A nanobody against a DUF2007 domain-containing protein

The starting design is a nanobody, a single antibody domain, that sits against a largely helical face of its target, using framework residues as well as its CDR loops. The target is a DUF2007 domain-containing protein from Gammaproteobacteria, possibly just one domain of it. All structures and outcomes here are computed predictions, untested by experiment.

Target sequence: MKPVYHPQNTIEAHLIRGMLAQQGIECVIQGEYLQGGLGELPMAGTLAVLVSENTFDSAREIIASYEQSLLA

Starting nanobody: QVQLVEYGGGSVQAGGYLRLSCVASGSLSSFYFLGWYRQAPGKERELVASIDNSGEPLYADSVKGRFTISRDNAKNTVYLQMNSLKPEDTAVYYCAALSIDNFPKFYWGQGTQVTVSS

The two are predicted to dock like this:
């Protein structure tokens, strides 16, 4: 699993998951799964969307399109 | 082709309310995702409320309990009811829509200013 995007908040994380799911790409939202060490701190601002290595390039293409739209 | 137009921005005192509208030139049922983003000066554009095809709303923690998103498919309109406004809600508010085409594409309105004075 590799991080493909770092959402600002959980609502954006769910948006990304929805976009990827529409294209048949499964993902995991990391941030509710913080454990041990520094990971136990309330790191709400460190959410991550993870995909398999097999789907990383496809997921990045979709996410890059979204990121470009934000800059417009 | 698709156009989104925001209405209802303005200036209000802290504790006040505003209702934003976003009117689409096409059918809302063509979009998987509809939402409101905001951008304050010097800050990144931030997603604050969304509503999907099932009608399930989601909210950022910063607005939960104060903002309500809804949609009226017959009028091709998305609403954002903003209550208990705070100065930190001051921003340009953008309506956004995600197409359900083969490749996801976002459509944006031109934005409407919301200013909350203390």
């Amino acid at each position: 699993m590799k991080p493909v995007y770092h959402p600002q908040n959980t609502i954006e994380a769910h948006l990304i998951r929805g976009m990827l799911a529409q294209q048949g790409i499964e993902c995991v939202i990391q941030g509710e799964y913080l454990q041990g060490g520094l990971g136990e701190l309330p790191m709400a601002g460190t959410l991550a969307v993870l995909v398999s290595e097999n789907t990383f390039d496809s997921a990045r293409e979709i996410i890059a399109s979204y990121e470009q739209s934000l800059l417009a | 082709q698709v156009q989104l137009v925001e209405y209802g921005g303005g200036s209000v005192q802290a504790g006040g309310y505003l209702r934003l509208s976003c009117v689409a030139s096409g059918s809302l049922s063509s979009f998987y995702f509809l939402g409101w983003y905001r951008q304050a000066p010097g800050k990144e554009r931030e997603l604050v409320a969304s509503i999907d095809n099932s009608g399930e709303p989601l909210y950022a923690d910063s607005v939960k309990g104060r903002f309500t998103i809804s949609r009226d498919n017959a009028k091709n309109t998305v609403y954002l009811q903003m209550n208990s406004l705070k100065p930190e809600d001051t921003a340009v508010y953008y309506c956004a829509a995600l197409s359900i085409d083969n490749f996801p594409k976002f459509y944006w309105g031109q934005g409407t200013q919301v200013t909350v004075s203390s």

Residues are numbered sequentially along each chain, not by an antibody scheme. In CDR1, Tyr32 lies against the target's Gly18 and Gln22, and Phe33 against its Leu15. In CDR2, Leu58 touches the target's Ile11. CDR3 covers the target's Leu15, Met19, Gln23, Ile62, Ser65 and Tyr66. From the framework, Leu47 meets the target's Asn9, Ile11, Glu12 and Leu15, while Tyr37 and Trp108 reach its Tyr66, Ser69 and Leu70. Every mutation is made in the binder and compared with the baseline, the best design so far.

With I100L, the binder may well bind the target less avidly. Ile100 in CDR3 only grazes the target's Gln22, and the leucine variant has no reliable pose. So light a contact does not explain the loss; isoleucine's branching near the backbone may help shape the loop.

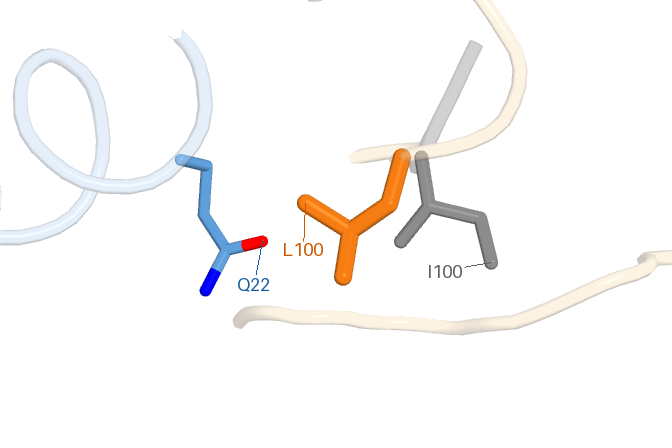
I100L beside the target's Gln22, with the old side chain in gray, the new one in orange and target residues in blue. Here and below, any dashes link polar atoms that lie close in one sampled model; the description keeps to bonds found in a majority of the models.

Against the baseline, the F33E variant ranks far lower for predicted binding. Phe33 in CDR1 packs against the target's Leu15, and with glutamate the complex cannot be placed with confidence. A charged carboxylate is probably a poor substitute for a ring next to a hydrophobic side chain.

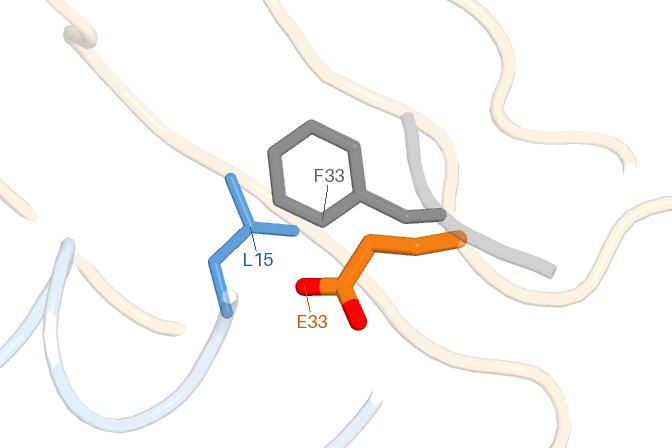
F33E beside the target's Leu15.

F106L leaves the predicted hold on the target about the same. Phe106 in CDR3 contacts the target's Leu15, Met19 and Tyr66. Leucine keeps Tyr66, trades the others for Leu70, and makes a backbone hydrogen bond to the target's Ser69, while the binder's Trp108 loses a hydrogen bond and its packing there. Gains and losses seem to cancel, and the baseline keeps phenylalanine.

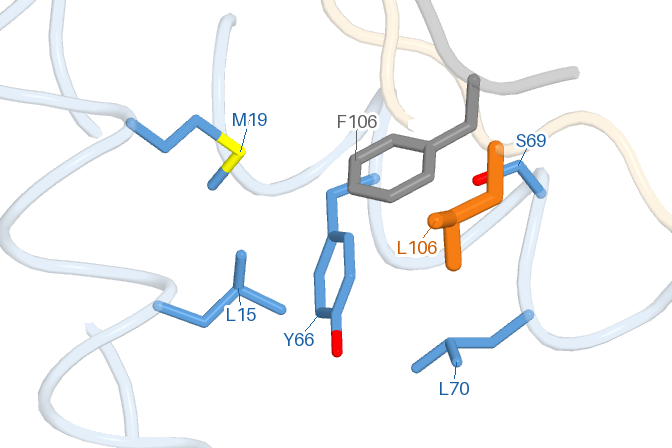
F106L with the target's Leu15, Met19, Tyr66, Ser69 and Leu70.

After F106W, the modelled interface is plausibly less stable. No dependable pose emerges to show the new contacts. Tryptophan's larger ring system may not fit the space that phenylalanine occupies among the target's Leu15, Met19 and Tyr66.

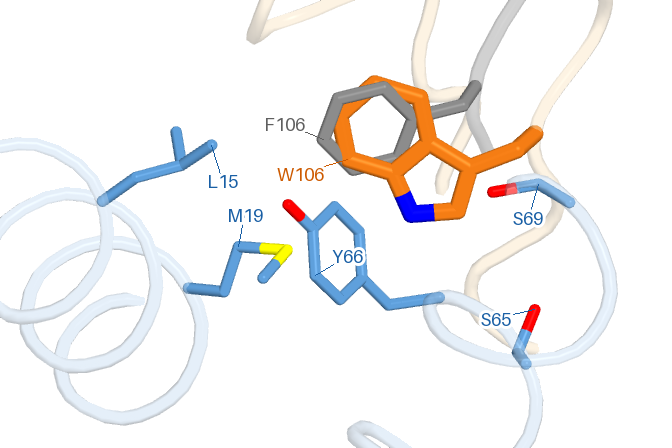
F106W with the target's Leu15, Met19, Ser65, Tyr66 and Ser69.

The binding prediction for L58W is a large loss. Leu58 rests on the target's Ile11, whereas the tryptophan variant's placement is uncertain. This CDR2 position may have too little room for a bulky aromatic group.

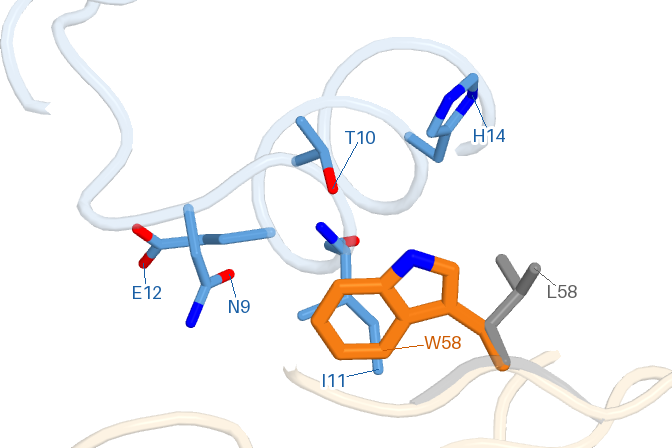
L58W laid onto the earlier design's pose, with the target's Asn9, Thr10, Ile11, Glu12 and His14.

With Y32F, the binder is expected to bind much as before. Phenylalanine lies against the target's Gly18 and Gln22 just as tyrosine does, although the binder's Trp108 loses a hydrogen bond to the target's Ser69. The ring appears to matter more than the hydroxyl in this design. Tyrosine stays.

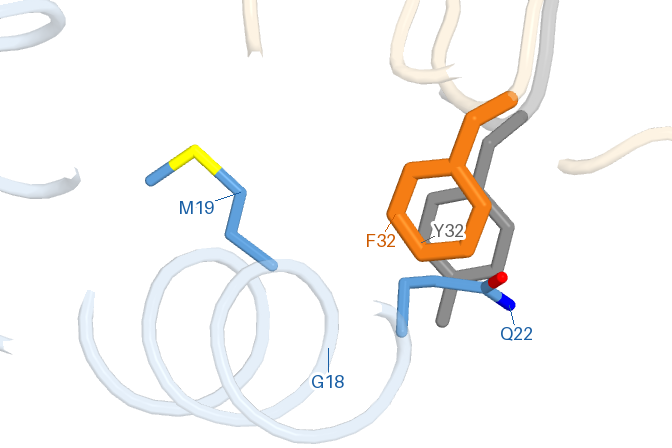
Y32F with the target's Gly18, Met19 and Gln22.

The F33L variant ranks below the baseline for predicted binding. The aromatic contact with the target's Leu15 gives way to an uncertain pose. The loss is smaller than with glutamate, suggesting that hydrophobic character helps but does not replace the size and flat shape of the ring.

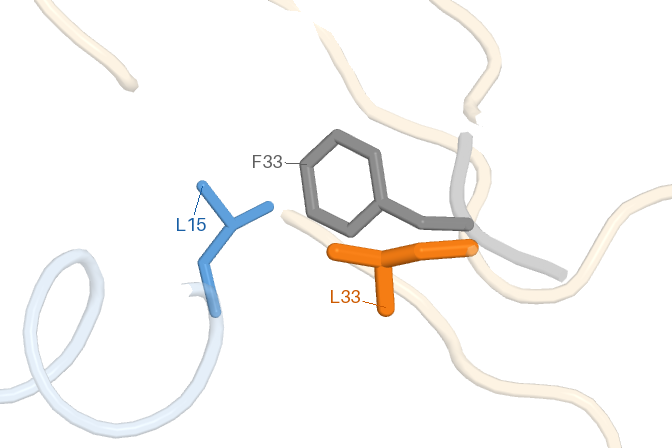
F33L beside the target's Leu15.

L58D makes the predicted hold on the target much tighter. Aspartate keeps leucine's contact with the target's Ile11 and adds a hydrogen bond to its His14. A short carboxylate can accept a hydrogen bond from a histidine ring, so this spot may be more polar than the isoleucine alone suggests. The variant becomes the baseline.

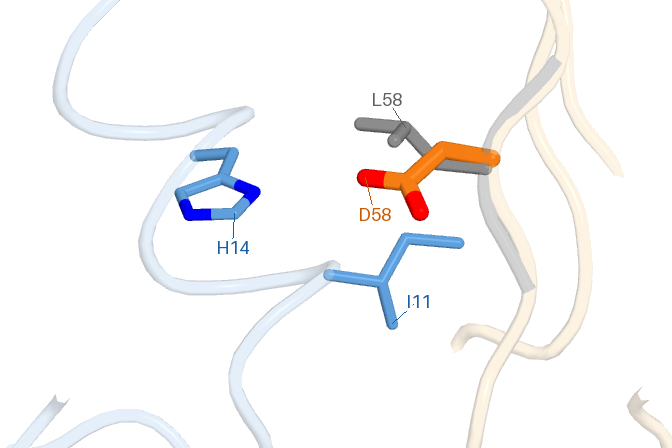
L58D with the target's Ile11 and His14.

After Y59L, the modelled interface is plausibly more stable. Both tyrosine and leucine at this CDR2 position merely brush the target's Ile11. Elsewhere, hydrogen bonds from the binder's Glu44 to the target's Gln8 and from its Trp108 to the target's Ser69 disappear, so the contacts do not explain the gain. Y59L is carried forward together with L58D.

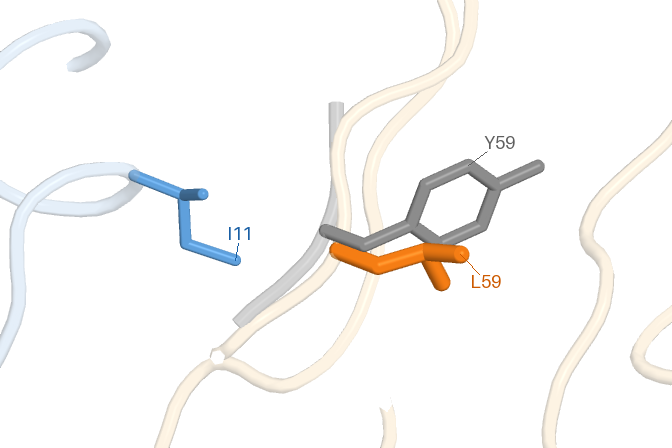
Y59L beside the target's Ile11.

The binding prediction for F103H is a large loss. In the current baseline, Phe103 in CDR3 spreads over the target's Glu61, Ile62 and Ser65; histidine makes no lasting contact. The binder also loses backbone hydrogen bonds from Arg45 and Leu47 to the target's Gln8 and Asn9, and the packing of Ile100 on the target's Gln22. A smaller, more polar ring seems unable to hold this helix surface.

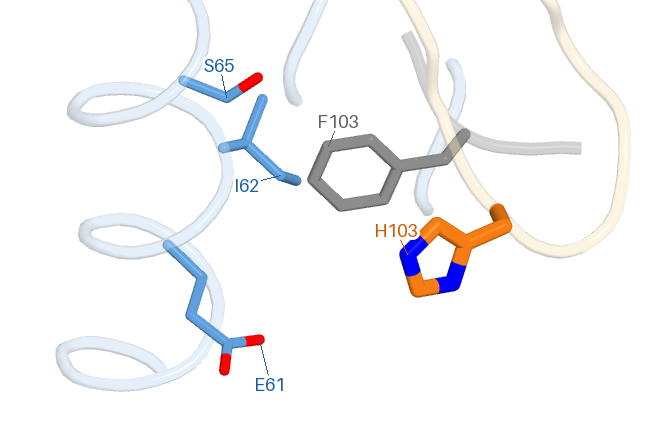
F103H with the target's Glu61, Ile62 and Ser65.

With F33G, the binder may well bind far less avidly. Glycine has no side chain to cover the target's Leu15 and makes no consistent contact, and the bond from the binder's Arg45 to the target's Gln8 goes too. Removing the ring probably leaves a gap and may also loosen CDR1.

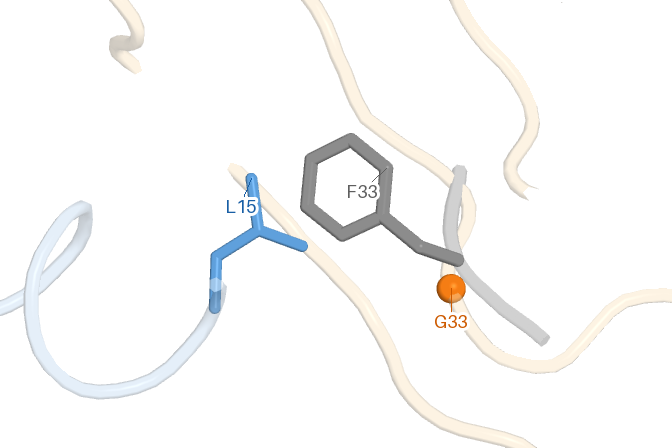
F33G beside the target's Leu15.

The D58L variant ranks far below the baseline for predicted binding. This reversal confirms the preference for aspartate with Leu59 present. Either residue touches the target's Ile11, and the His14 bond is not seen in this baseline, so that bond cannot be assumed to explain everything. With leucine, the binder's Glu44 replaces Arg45 in bonding to the target's Gln8, its Trp108 bonds to the target's Ser69 backbone, and its Pro104 leaves the target's Ile62. Position 58 may therefore influence how the whole nanobody sits.

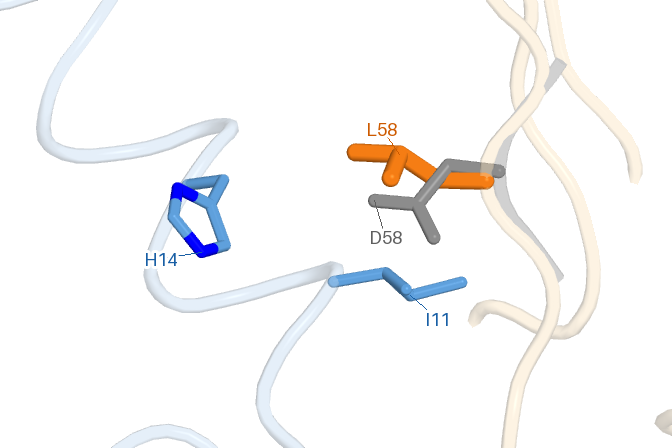
D58L with the target's Ile11 and His14.

Y32N loosens the predicted hold on the target. In this baseline, Tyr32 packs against the target's Gly18 and Gln22 and hydrogen-bonds to the Gly18 backbone, whereas asparagine hardly reaches Gln22. The binder's Ile100 also leaves Gln22, though its Asn102 gains a backbone bond to the target's Gln23. Since phenylalanine is tolerated earlier, the likely cost is the missing ring, which can lie flat where glycine leaves a helix surface open.

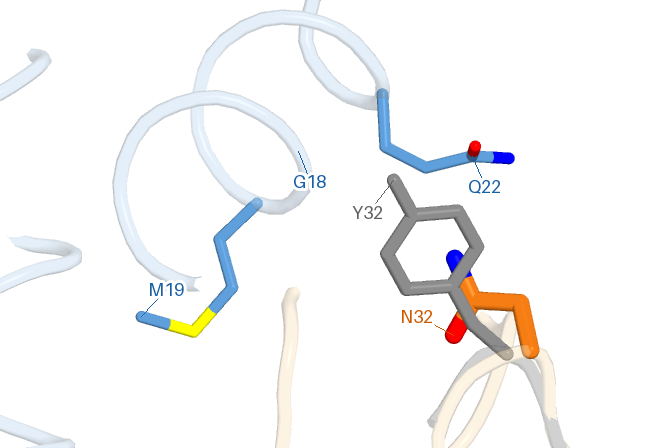
Y32N with the target's Gly18, Met19 and Gln22.

After F103S, the modelled interface is plausibly much less stable. Serine retains none of the ring's steady contact with the target's Glu61, Ile62 and Ser65, and the bond to the target's Gln8 passes from the binder's Arg45 to its Glu44. The side chain is probably too small and polar to cover this patch.

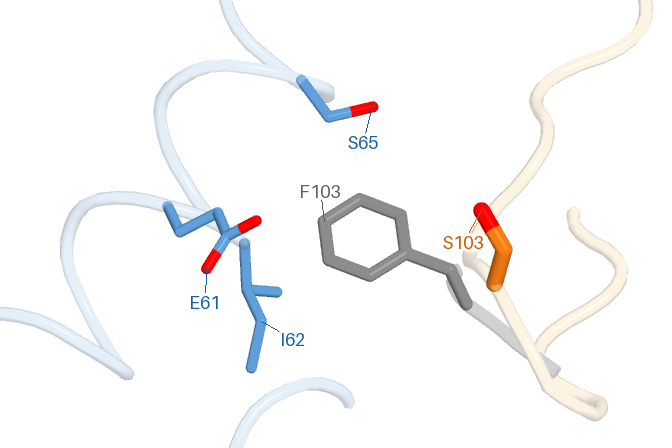
F103S with the target's Glu61, Ile62 and Ser65.

The binding prediction for D58Y is a large loss. Aspartate sits against the target's Ile11, but tyrosine yields no trustworthy pose. Together with the tryptophan result, this suggests that large rings are poorly accommodated here, even when they carry a polar group.

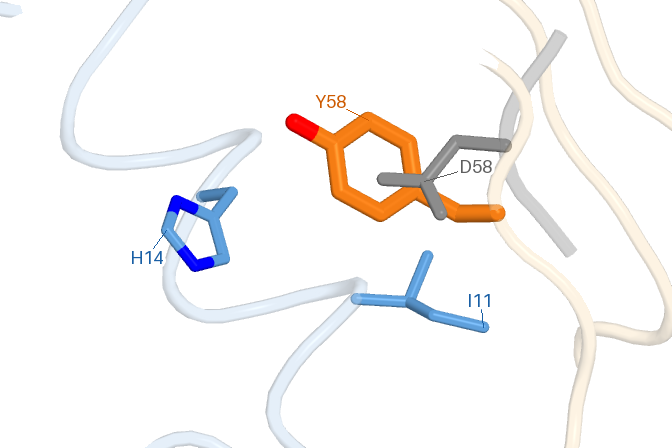
D58Y with the target's Ile11 and His14.

With F103D, the binder is expected to bind far less avidly. Aspartate has no stable contact with the target, and the binder's Pro104 comes away from the target's Ile62. Its Glu44 again takes over from Arg45 at the target's Gln8. Besides removing the ring, this mutation puts a negative charge near the target's Glu61, which may repel it.

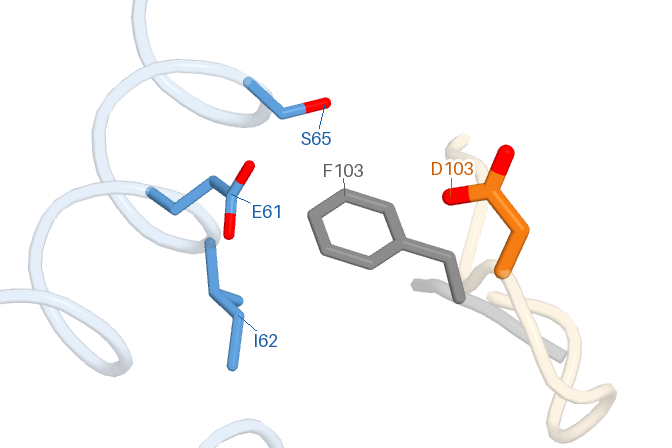
F103D with the target's Glu61, Ile62 and Ser65.

The F106I variant ranks far below the baseline for predicted binding. Isoleucine gives up the target's Leu15 and Met19, lying instead against Tyr66, Ser69 and Leu70 with a backbone bond to Ser69. The binder gains hydrogen bonds through Glu44, Pro104 and Trp108, but loses the Arg45 bond, Tyr37's packing on the target's Tyr66 and Phe103's on its Glu61. Leucine makes a similar move with little cost, so leaving Leu15 and Met19 is not a sufficient explanation. Isoleucine's branching may be responsible, or the different baseline.

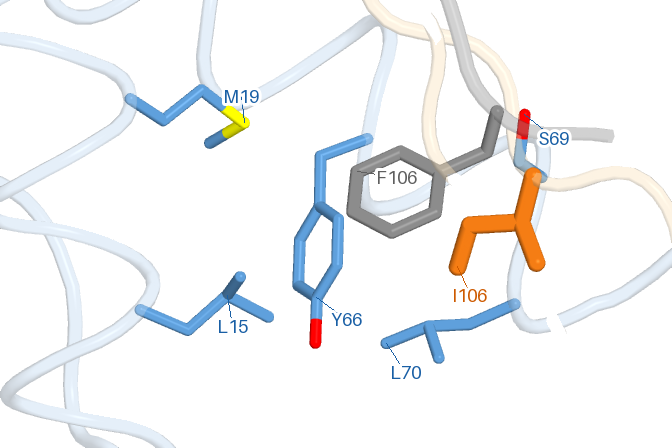
F106I with the target's Leu15, Met19, Tyr66, Ser69 and Leu70.

F103I loosens the predicted hold on the target. Isoleucine keeps no steady contact with the target's Glu61, Ile62 or Ser65. The binder's Arg45 loses its bond to the target's Gln8, while its Asn102 gains one to the target's Gln23. The loss is milder than with histidine, serine or aspartate, which suggests that hydrophobicity helps but phenylalanine's reach also counts.

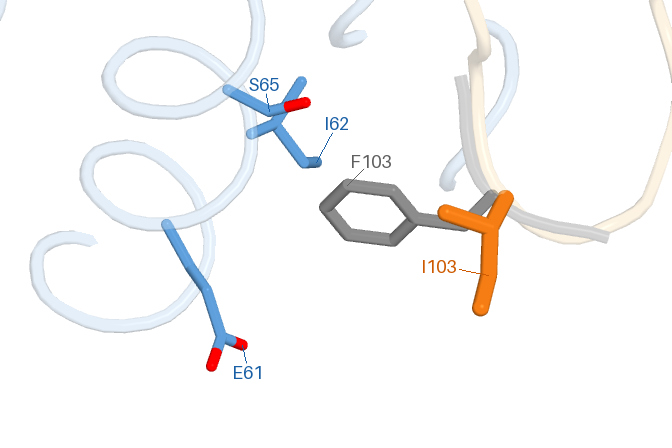
F103I with the target's Glu61, Ile62 and Ser65.

The best design overall carries L58D and Y59L. It is predicted to bind far better than the starting nanobody, with moderate confidence in the modelled interface.

Final nanobody: QVQLVEYGGGSVQAGGYLRLSCVASGSLSSFYFLGWYRQAPGKERELVASIDNSGEPDLADSVKGRFTISRDNAKNTVYLQMNSLKPEDTAVYYCAALSIDNFPKFYWGQGTQVTVSS

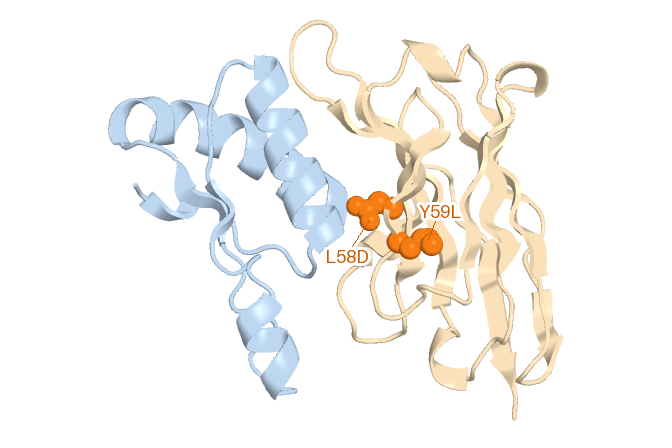
The final complex, with the target in pale blue, the binder in pale orange and the side chains that differ from the start as orange spheres.

The predictions favor a binder that covers this target's helices with well-fitted aromatic side chains. They prefer Phe33 on the target's Leu15, Phe103 across its Glu61, Ile62 and Ser65, and tyrosine or phenylalanine at binder position 32 over its Gly18 and Gln22. Phe106 suits the target's Leu15, Met19 and Tyr66, with leucine comparable in the starting design. In CDR2 they favor a short, acidic Asp58 near the target's Ile11 and His14, followed by Leu59, and in CDR3 they prefer isoleucine to leucine at 100. The binder's Tyr37, Arg45, Leu47, Leu98, Pro104 and Trp108 complete the interface, though their preferences are untested. The predictions argue against small, polar or aliphatic replacements at 33 and 103, asparagine at 32, leucine or large rings at 58, and tryptophan or isoleucine at 106.